# Fitting a nanobody to a bacterial DUF4375 protein

A glutamine on one helix of the target, a bacterial DUF4375 domain-containing protein, meets all three binding loops (CDRs) of this nanobody. The structures and binding effects described here are computed, not measured.

Target sequence: MQLIEIEPYFWELYEDSENIYLNVCINMSAVSWAKTICLDKQTIQQYQTQGKGFIDDLAKRIESSQFRKDYERFYSFPDASAEQKEGMLLAFNEYRAKQNLSHLT

Starting nanobody: DVQLVESGGGLVQPGGSLRLSCAASGRTSDIVNDGWFRQAPGKEREFIGAIWKGIGFAYYALSEKGRFTISRDNSKNTLYLQMNSLRPEDTAVYYCAATRSYRLRQSLFDYWGQGTLVTVSS

Modelled complex:
């Protein structure tokens, strides 16, 4: 599992040998959680051609769909498994460790 | 560094097929996308498509209605371009290229082969 790209405090993009994943941070007043999904080929290709801004827009729509509770009306991206999420957490912690080391040097 | 060597070019009749190969060597572990480009005489270099090394997804910029297929053998560090139903308009020098970027822009491809000539003529 490897971190591809990040918008701090909003979303991260990850890869493994088979899939690409998007993690979207959802912030509601008293609680926060994440929506973690496996992207399809068409969405991945739009990212490759349009870049970070495409994911920003997608993540905003996914976040809004969580507030409206209508994600399933618009999206068919399956949730990542618990094992896949564990791999993402490891990759994110490695990224954070490198950031902290960079600040010290 | 990364070195790329194309092979498999040559003369083929219209309607024929040809498979190009691109052997990669050196520090290939950082490469994210491999791609094919072509340049016809007197024209600008044209992006054909690329393949994501890890997951194997191929993107096609060239709208040739599925005549071209990009594939990769990761165990051999070899990229392929299968060309079918070839036309005289496909005559060009074909280049393989590689990038460390997840983005597909020509300016982000830092490693280039020397090219292989494909001639489609009756």
């Amino acid at each position: 599992m490897q971190l591809i790209e990040i918008e701090p405090y909003f979303w991260e993009l990850y890869e493994d040998s088979e899939n690409i994943y998007l993690n979207v941070c959802i912030n509601m007043s008293a609680v926060s959680w994440a929506k973690t999904i496996c992207l399809d080929k068409q969405t991945i290709q739009q990212y490759q051609t349009q870049g970070k801004g495409f994911i920003d827009d997608l993540a905003k729509r996914i976040e809004s769909s969580q507030f409206r509770k209508d994600y399933e009306r618009f999206y068919s991206f399956p949730d990542a498994s618990a094992e896949q999420k564990e791999g993402m957490l490891l990759a994110f912690n490695e990224y954070r460790a490198k950031q902290n080391l960079s600040h010290l040097t | 560094d990364v070195q790329l060597v194309e092979s498999g070019g040559g003369l083929v009749q219209p309607g024929g097929s040809l498979r190009l190969s691109c052997a990669a060597s050196g520090r290939t572990s950082d490469i994210v996308n491999d791609g094919w480009f072509r340049q016809a005489p007197g024209k600008e270099r044209e992006f054909i498509g690329a393949i994501w090394k890890g997951i194997g997804f191929a993107y096609y910029a060239l709208s040739e209605k599925g005549r071209f297929t990009i594939s990769r053998d990761n165990s051999k560090n070899t990229l392929y371009l299968q060309m079918n139903s070839l036309r005289p308009e496909d005559t060009a020098v074909y280049y393989c290229a590689a990038t460390r970027s997840y983005r597909l822009r020509q300016s982000l491809f830092d490693y280039w082969g020397q090219g292989t000539l494909v001639t489609v003529s009756s």

Numbering runs sequentially along each chain, with no antibody scheme. That glutamine, Gln48, contacts the nanobody's Asn33 in CDR1, Trp52 in CDR2 and Leu104 in CDR3. Nearby target strands contribute Ile4, Glu15 and Ile20. Each mutant carries one nanobody mutation and is compared with the reference, the best design so far.

## CDR2 across the helix and strands

What happens when F57G removes an aromatic side chain? Predicted affinity decreases. Phe57 rests against Lys41 and Ile44 of the target helix, a surface glycine cannot cover. The mutant has no reliable modelled position, so lost packing is only the likely cause.

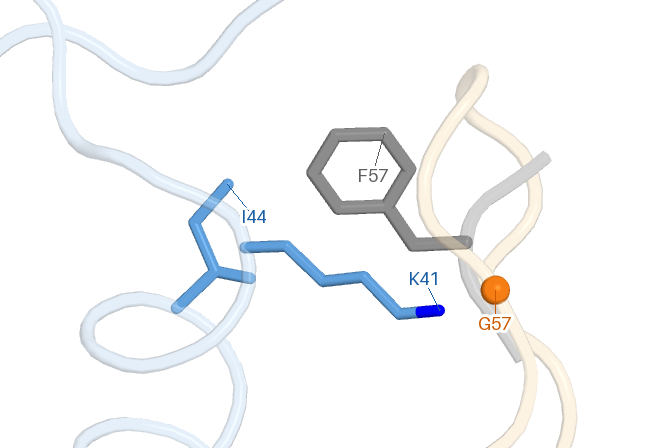
F57G beside target Lys41 and Ile44, with the old side chain gray, the new one orange and target residues blue. Dashes in these pictures mark polar contacts in a single prediction; a bond that most other predictions lack is treated as absent in the text.

What does G54R do by adding a long, positive side chain? It is predicted to boost binding, and this mutant becomes the reference. Gly54 only grazes the target's Ser17. Arg54 lies against target Asp16 and Ser17, hydrogen-bonds to Gln2 and forms a salt bridge with Glu15, so its reach and charge appear to suit this acidic patch.

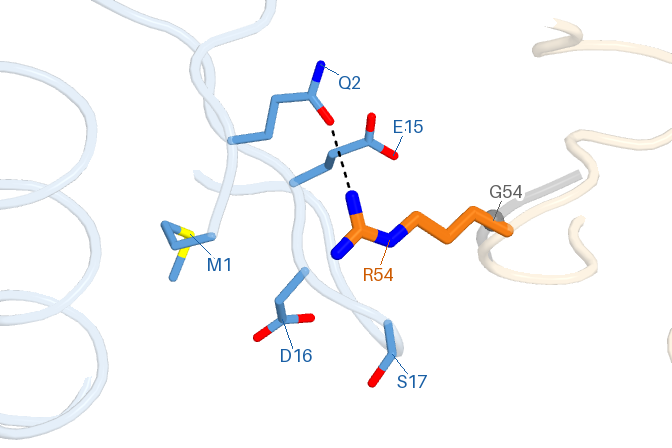
G54R with target Gln2, Glu15, Asp16 and Ser17.

How does W52Q, trading an indole for an amide, fare? Computed binding goes down sharply. Trp52 touches the target's Ile4, Ile20, Ile44 and Gln48 while hydrogen-bonding to Glu15. Glutamine can also donate hydrogen bonds but lacks that broad nonpolar face, which may be why no convincing complex emerges.

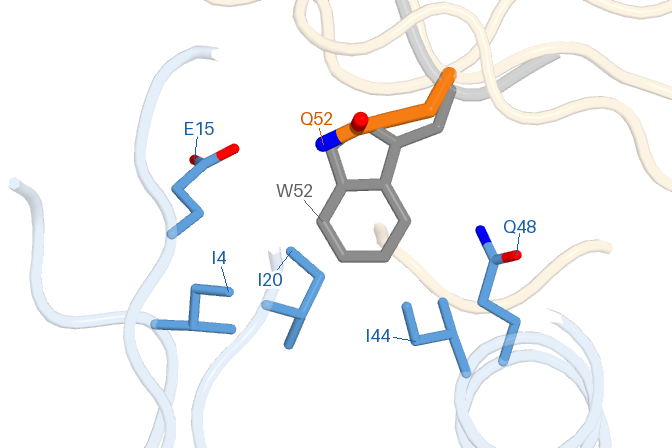
W52Q overlaid on the reference, with target Ile4, Glu15, Ile20, Ile44 and Gln48.

What comes of adding bulk with A58Y? The mutation is predicted to diminish binding. Ala58 hydrogen-bonds through its backbone to the target's Gln45, whereas Tyr58 loses that bond and merely brushes Lys41 and Gln45. Neighboring CDR2 contacts also shift, suggesting that the ring disturbs the loop's seating.

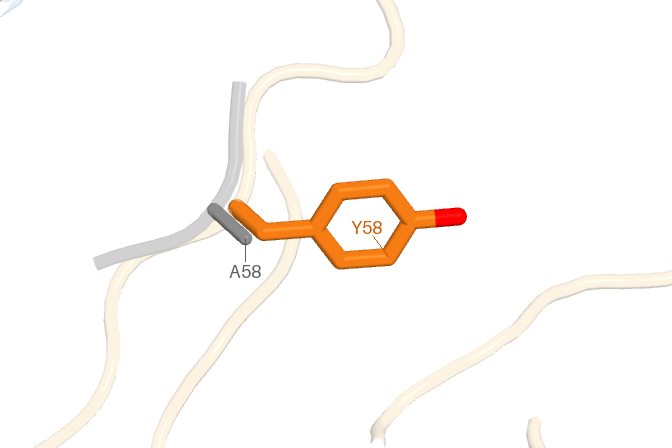
A58Y, with no target residue near enough to draw.

## CDR3 and CDR2 around Glu15 and Gln48

In CDR3, how does the aliphatic replacement Y102L behave? Predicted affinity decreases steeply, and the mutant cannot be placed with confidence. Tyr102 covers the target's Ile4, hydrogen-bonds to Glu15 and makes a backbone hydrogen bond to Gln48. Leucine has neither ring nor hydroxyl, and either loss could matter.

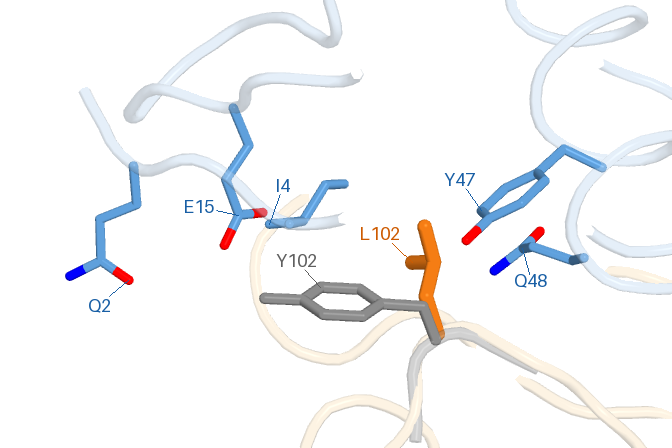
Y102L with target Ile4, Glu15, Tyr47 and Gln48.

What if W52Y exchanges one polar aromatic for another? Computed binding goes down a long way. With no dependable model of this complex, the new contacts are unknown. Tyrosine may be too small to span the target isoleucines that Trp52 covers.

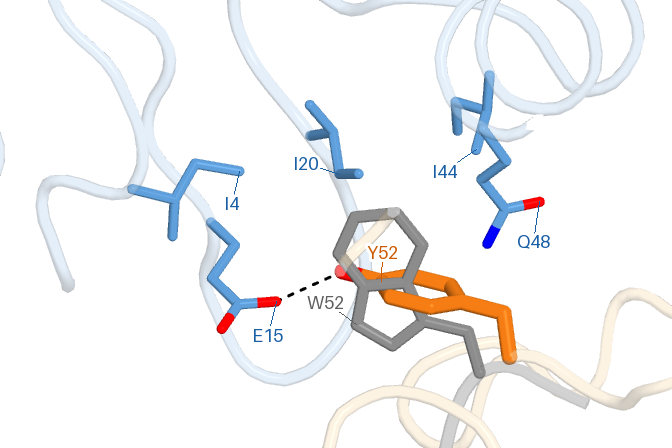
W52Y with target Ile4, Glu15, Ile20, Ile44 and Gln48.

Where does R103Y lead, swapping charge for a ring? Predicted affinity increases greatly, and the mutation joins G54R in the reference. Arg103 hydrogen-bonds to the target backbone at Gln48 and Thr49. Tyr103 gives up those bonds, keeps contact with Gln48 and Gly51, and adds packing against Tyr47 and a hydrogen bond to Glu5. A flat ring with a polar tip seems to fit this end of the helix.

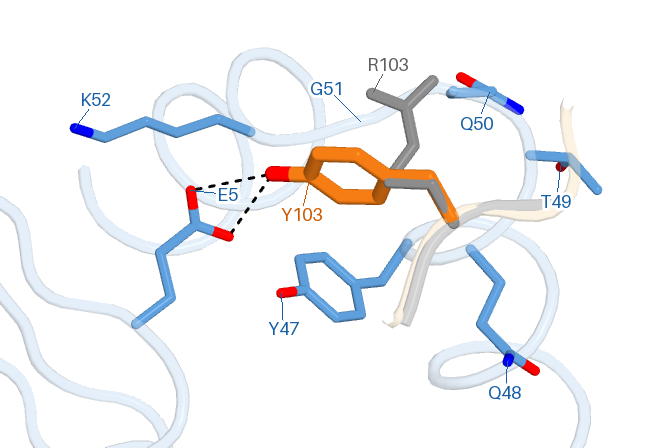
R103Y with target Glu5, Tyr47, Gln48, Thr49 and Gly51.

Next door, what follows when L104I moves the side chain's branch point? Computed binding goes down. Both residues lean on the target's Gln48 and share a backbone-to-backbone hydrogen bond with it, so the contacts do not explain the difference.

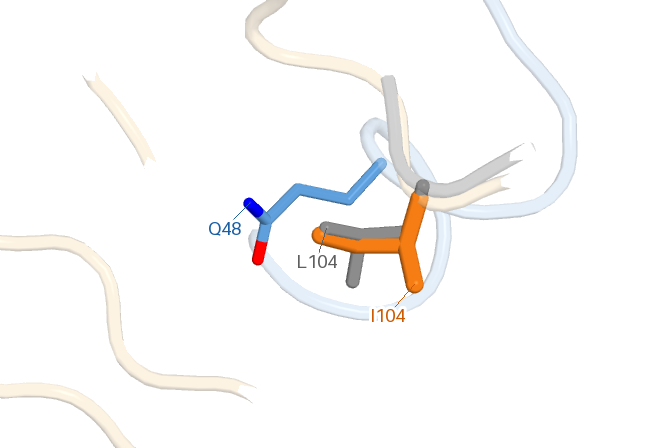
L104I beside target Gln48.

How does W52Y fare with Tyr103 now in the nanobody? It is again predicted to diminish binding, though less severely. Tyr52 keeps the hydrogen bond to target Glu15 and touches Ile20 and Gln48, but misses Ile4 and Ile44. The nanobody's Arg54 regains its Glu15 salt bridge, absent from the current reference, yet this apparently cannot offset the lost packing.

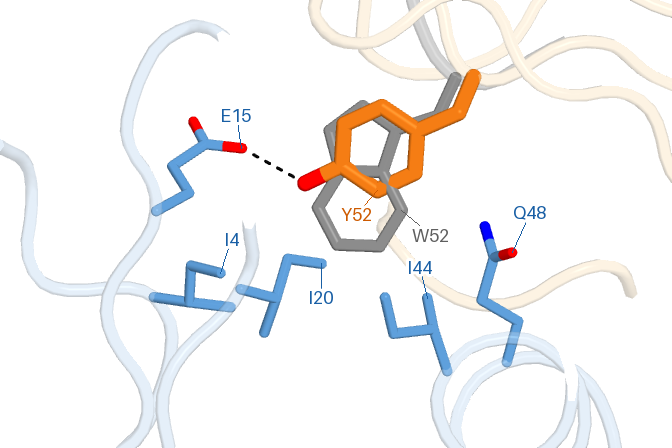
W52Y among target Ile4, Glu15, Ile20, Ile44 and Gln48.

## CDR3 at the end of the helix

What does a small amide do in Y103N? Predicted affinity decreases markedly. Asn103 only skims the target from Gln48 to Gly51, losing tyrosine's contacts with Glu5 and Tyr47. The nanobody's Tyr102 also loses its backbone bond to Gln48, so the effect seems to spread along the loop.

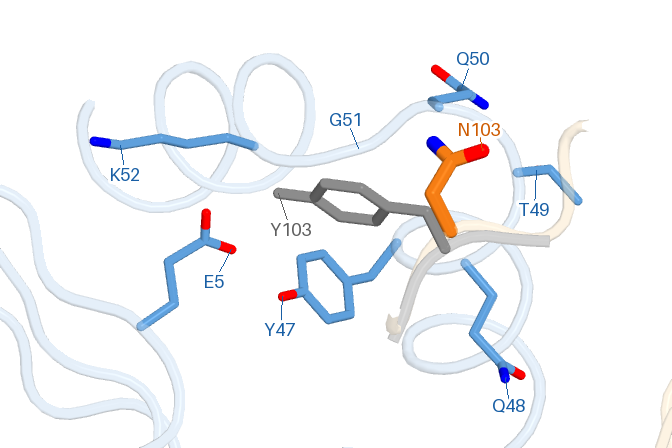
Y103N with target Glu5 and Tyr47 through Lys52.

And Y103F, which removes only the hydroxyl? Computed binding goes down. Phe103 still sits against the target's Tyr47, Gln48 and Gly51 but cannot hydrogen-bond to Glu5. Since the packing survives, that bond probably accounts for the difference.

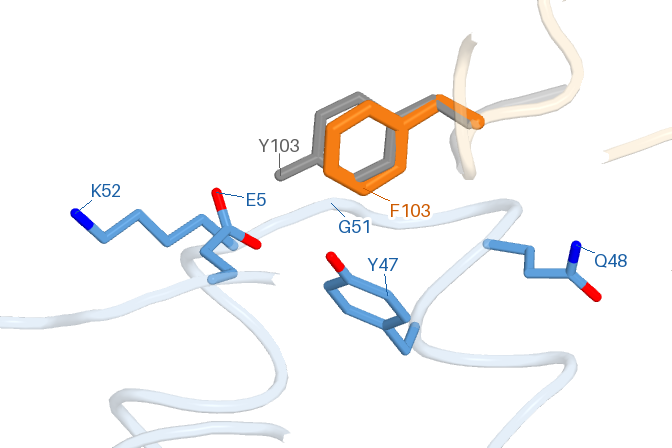
Y103F with target Glu5, Tyr47, Gln48 and Gly51.

What about Y103T, offering a hydroxyl without a ring? This mutation is predicted to diminish binding greatly. Thr103 reaches only the target's Gln48, and neighboring Tyr102 again loses its backbone bond. Together, these mutants suggest that the ring supplies packing, steadies the loop and carries the hydroxyl out to Glu5.

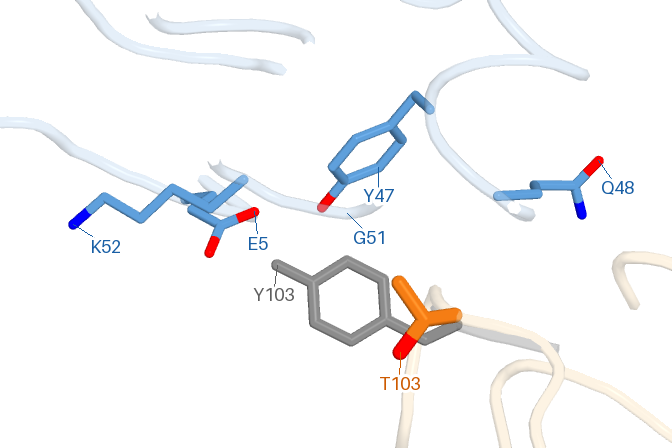
Y103T with target Glu5, Tyr47, Gln48 and Gly51.

How does the loop respond to the polar replacement L104Q? Computed binding goes down heavily, and the mutant's placement is uncertain. Leu104 holds the target's Gln48 through backbone and side chain. Glutamine could in principle make the same backbone bond, so leucine's nonpolar character may matter, as may its shape, given the isoleucine result.

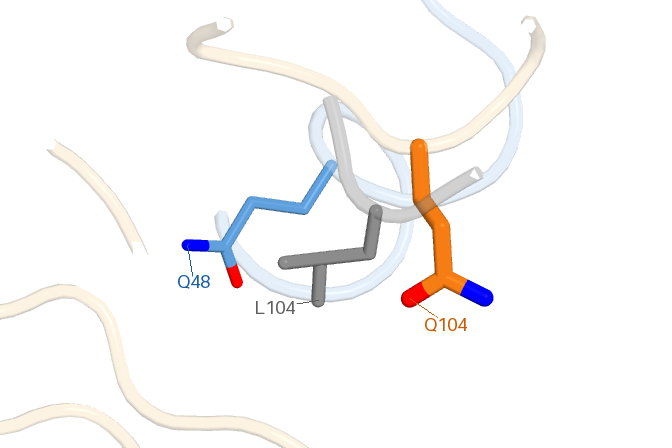
L104Q beside target Gln48.

## CDR2 at the edges of the site

What difference does the added hydroxyl of A58S make? Predicted affinity holds about steady, and the reference keeps alanine. Ser58 makes the same backbone hydrogen bond to target Gln45. Unlike tyrosine, either small residue seems to leave that bond undisturbed.

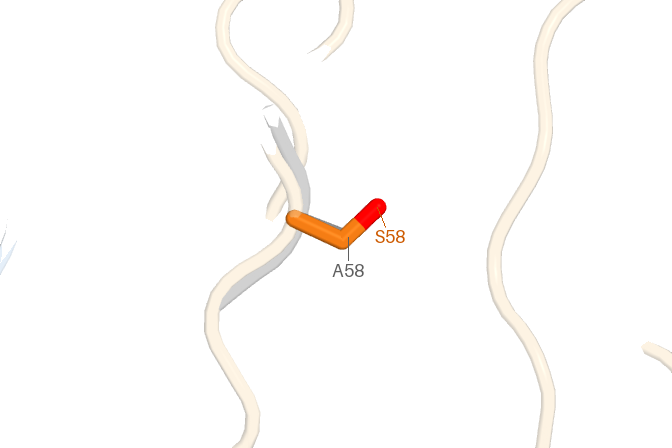
A58S, with no target residue within drawing range.

What happens when I55Q turns a nonpolar contact polar? Computed binding is essentially unchanged, so Ile55 stays. Both side chains touch the target's Ile20, but glutamine trades packing on Glu18 for hydrogen bonds to Glu15 and the Asp16 backbone. Polar groups must shed water to pair up, which may cancel the gain.

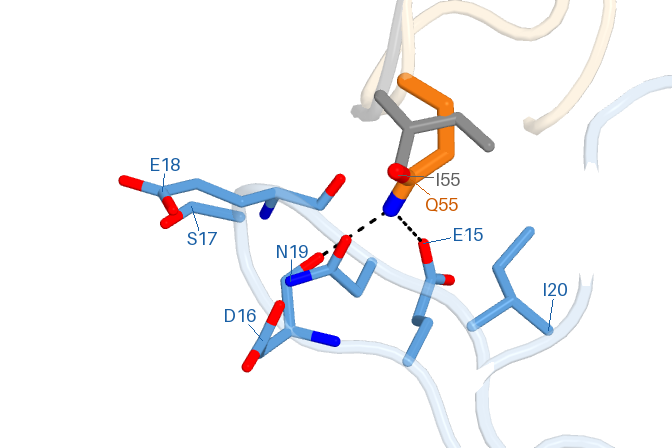
I55Q with target Glu15 through Ile20.

## Aromatic rings over the target's isoleucines

How does Y102F, keeping the ring without its hydroxyl, compare? Predicted affinity decreases sharply. Phe102 retains the reference's packing on target Ile4 and Tyr47 and its backbone bond to Gln48. Only the hydrogen bond to Glu15 disappears, which points to that bond as a major contributor.

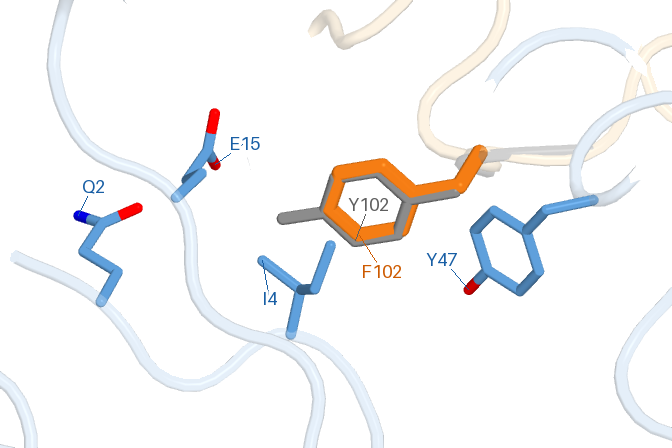
Y102F with target Gln2, Ile4, Glu15 and Tyr47.

What does Y102L do now that Tyr103 is its neighbor? Computed binding again goes far down. This time a complex can be modelled, with Leu102 preserving the contacts to target Ile4, Tyr47 and Gln48 but not Glu15. As with phenylalanine, the nanobody's Arg54 picks up a salt bridge to Glu15, apparently a poor substitute for the hydroxyl.

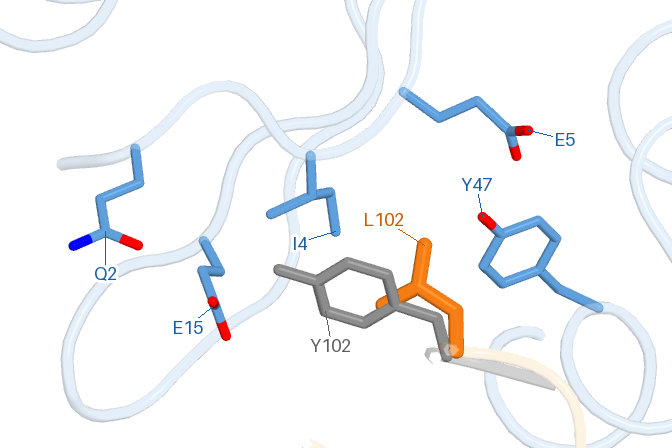
Y102L with target Ile4, Glu5, Glu15 and Tyr47.

What results when F57W enlarges the ring against the helix? It is predicted to boost binding and enters the reference. Trp57 keeps phenylalanine's contacts with target Lys41 and Ile44 and extends to Ile20 and Asp40. The nanobody's Trp52 and Tyr102 also settle against Glu15, although Tyr102 leaves Tyr47. Wider coverage plausibly explains the gain.

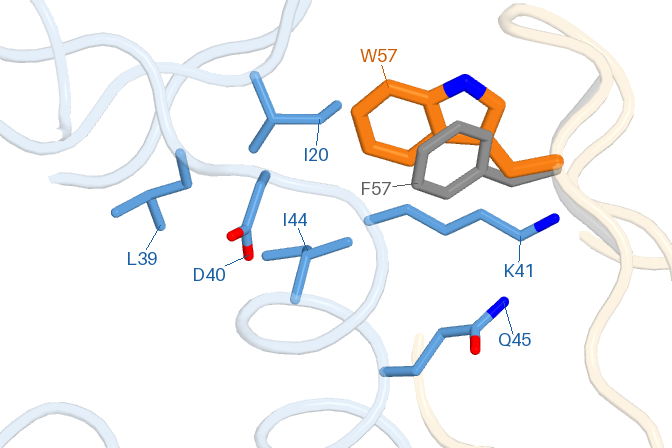
F57W with target Ile20, Asp40, Lys41 and Ile44.

How does W52F fare with a purely hydrocarbon ring? Predicted affinity decreases. Phe52 still meets the target's Ile20, Ile44 and Gln48 but loses Ile4 and all contact with Glu15, while the nanobody's Trp57 slips off Ile20. Tryptophan appears to combine breadth and hydrogen bonding as none of its tested replacements does.

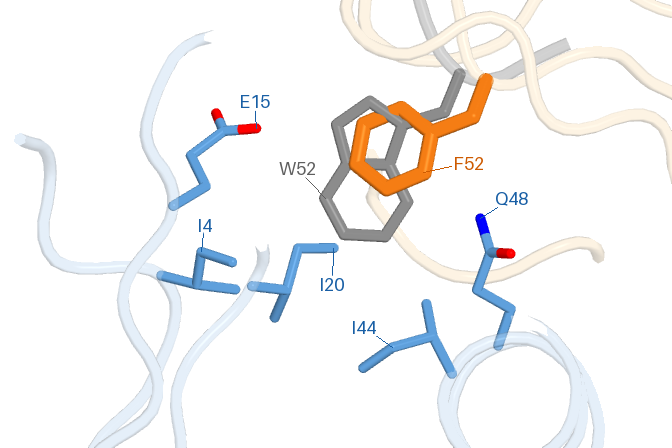
W52F with target Ile4, Glu15, Ile20, Ile44 and Gln48.

## The whole interface

The best design of the series carries G54R, F57W and R103Y, and its predicted affinity is far above that of the start.

Final nanobody: DVQLVESGGGLVQPGGSLRLSCAASGRTSDIVNDGWFRQAPGKEREFIGAIWKRIGWAYYALSEKGRFTISRDNSKNTLYLQMNSLRPEDTAVYYCAATRSYYLRQSLFDYWGQGTLVTVSS

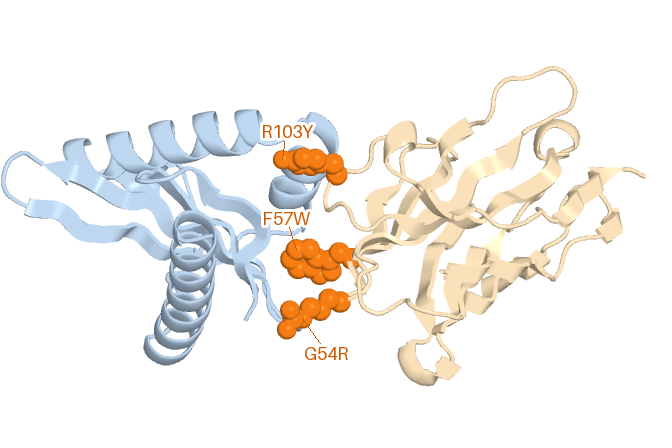
The final complex, with the target pale blue, the nanobody pale orange and side chains differing from the start as orange spheres.

The predictions favor aromatic side chains that cover the target's nonpolar surface and bring hydrogen-bond donors to its glutamates. Nanobody position 52 does best with tryptophan, spanning the target's isoleucines while bonding to Glu15. Positions 102 and 103 favor tyrosine, with hydroxyls reaching target Glu15 and Glu5 respectively. Position 57 prefers a broad ring, 54 favors arginine over glycine beside the acidic patch, and 104 favors leucine against target Gln48.

There is more freedom at nanobody position 55, which accepts isoleucine or glutamine, and at 58, which accepts alanine or serine. The predictions argue against bulk at 58, a shifted branch or an amide at 104, smaller side chains at the aromatic positions above, and removing the hydroxyl from Tyr102 or Tyr103.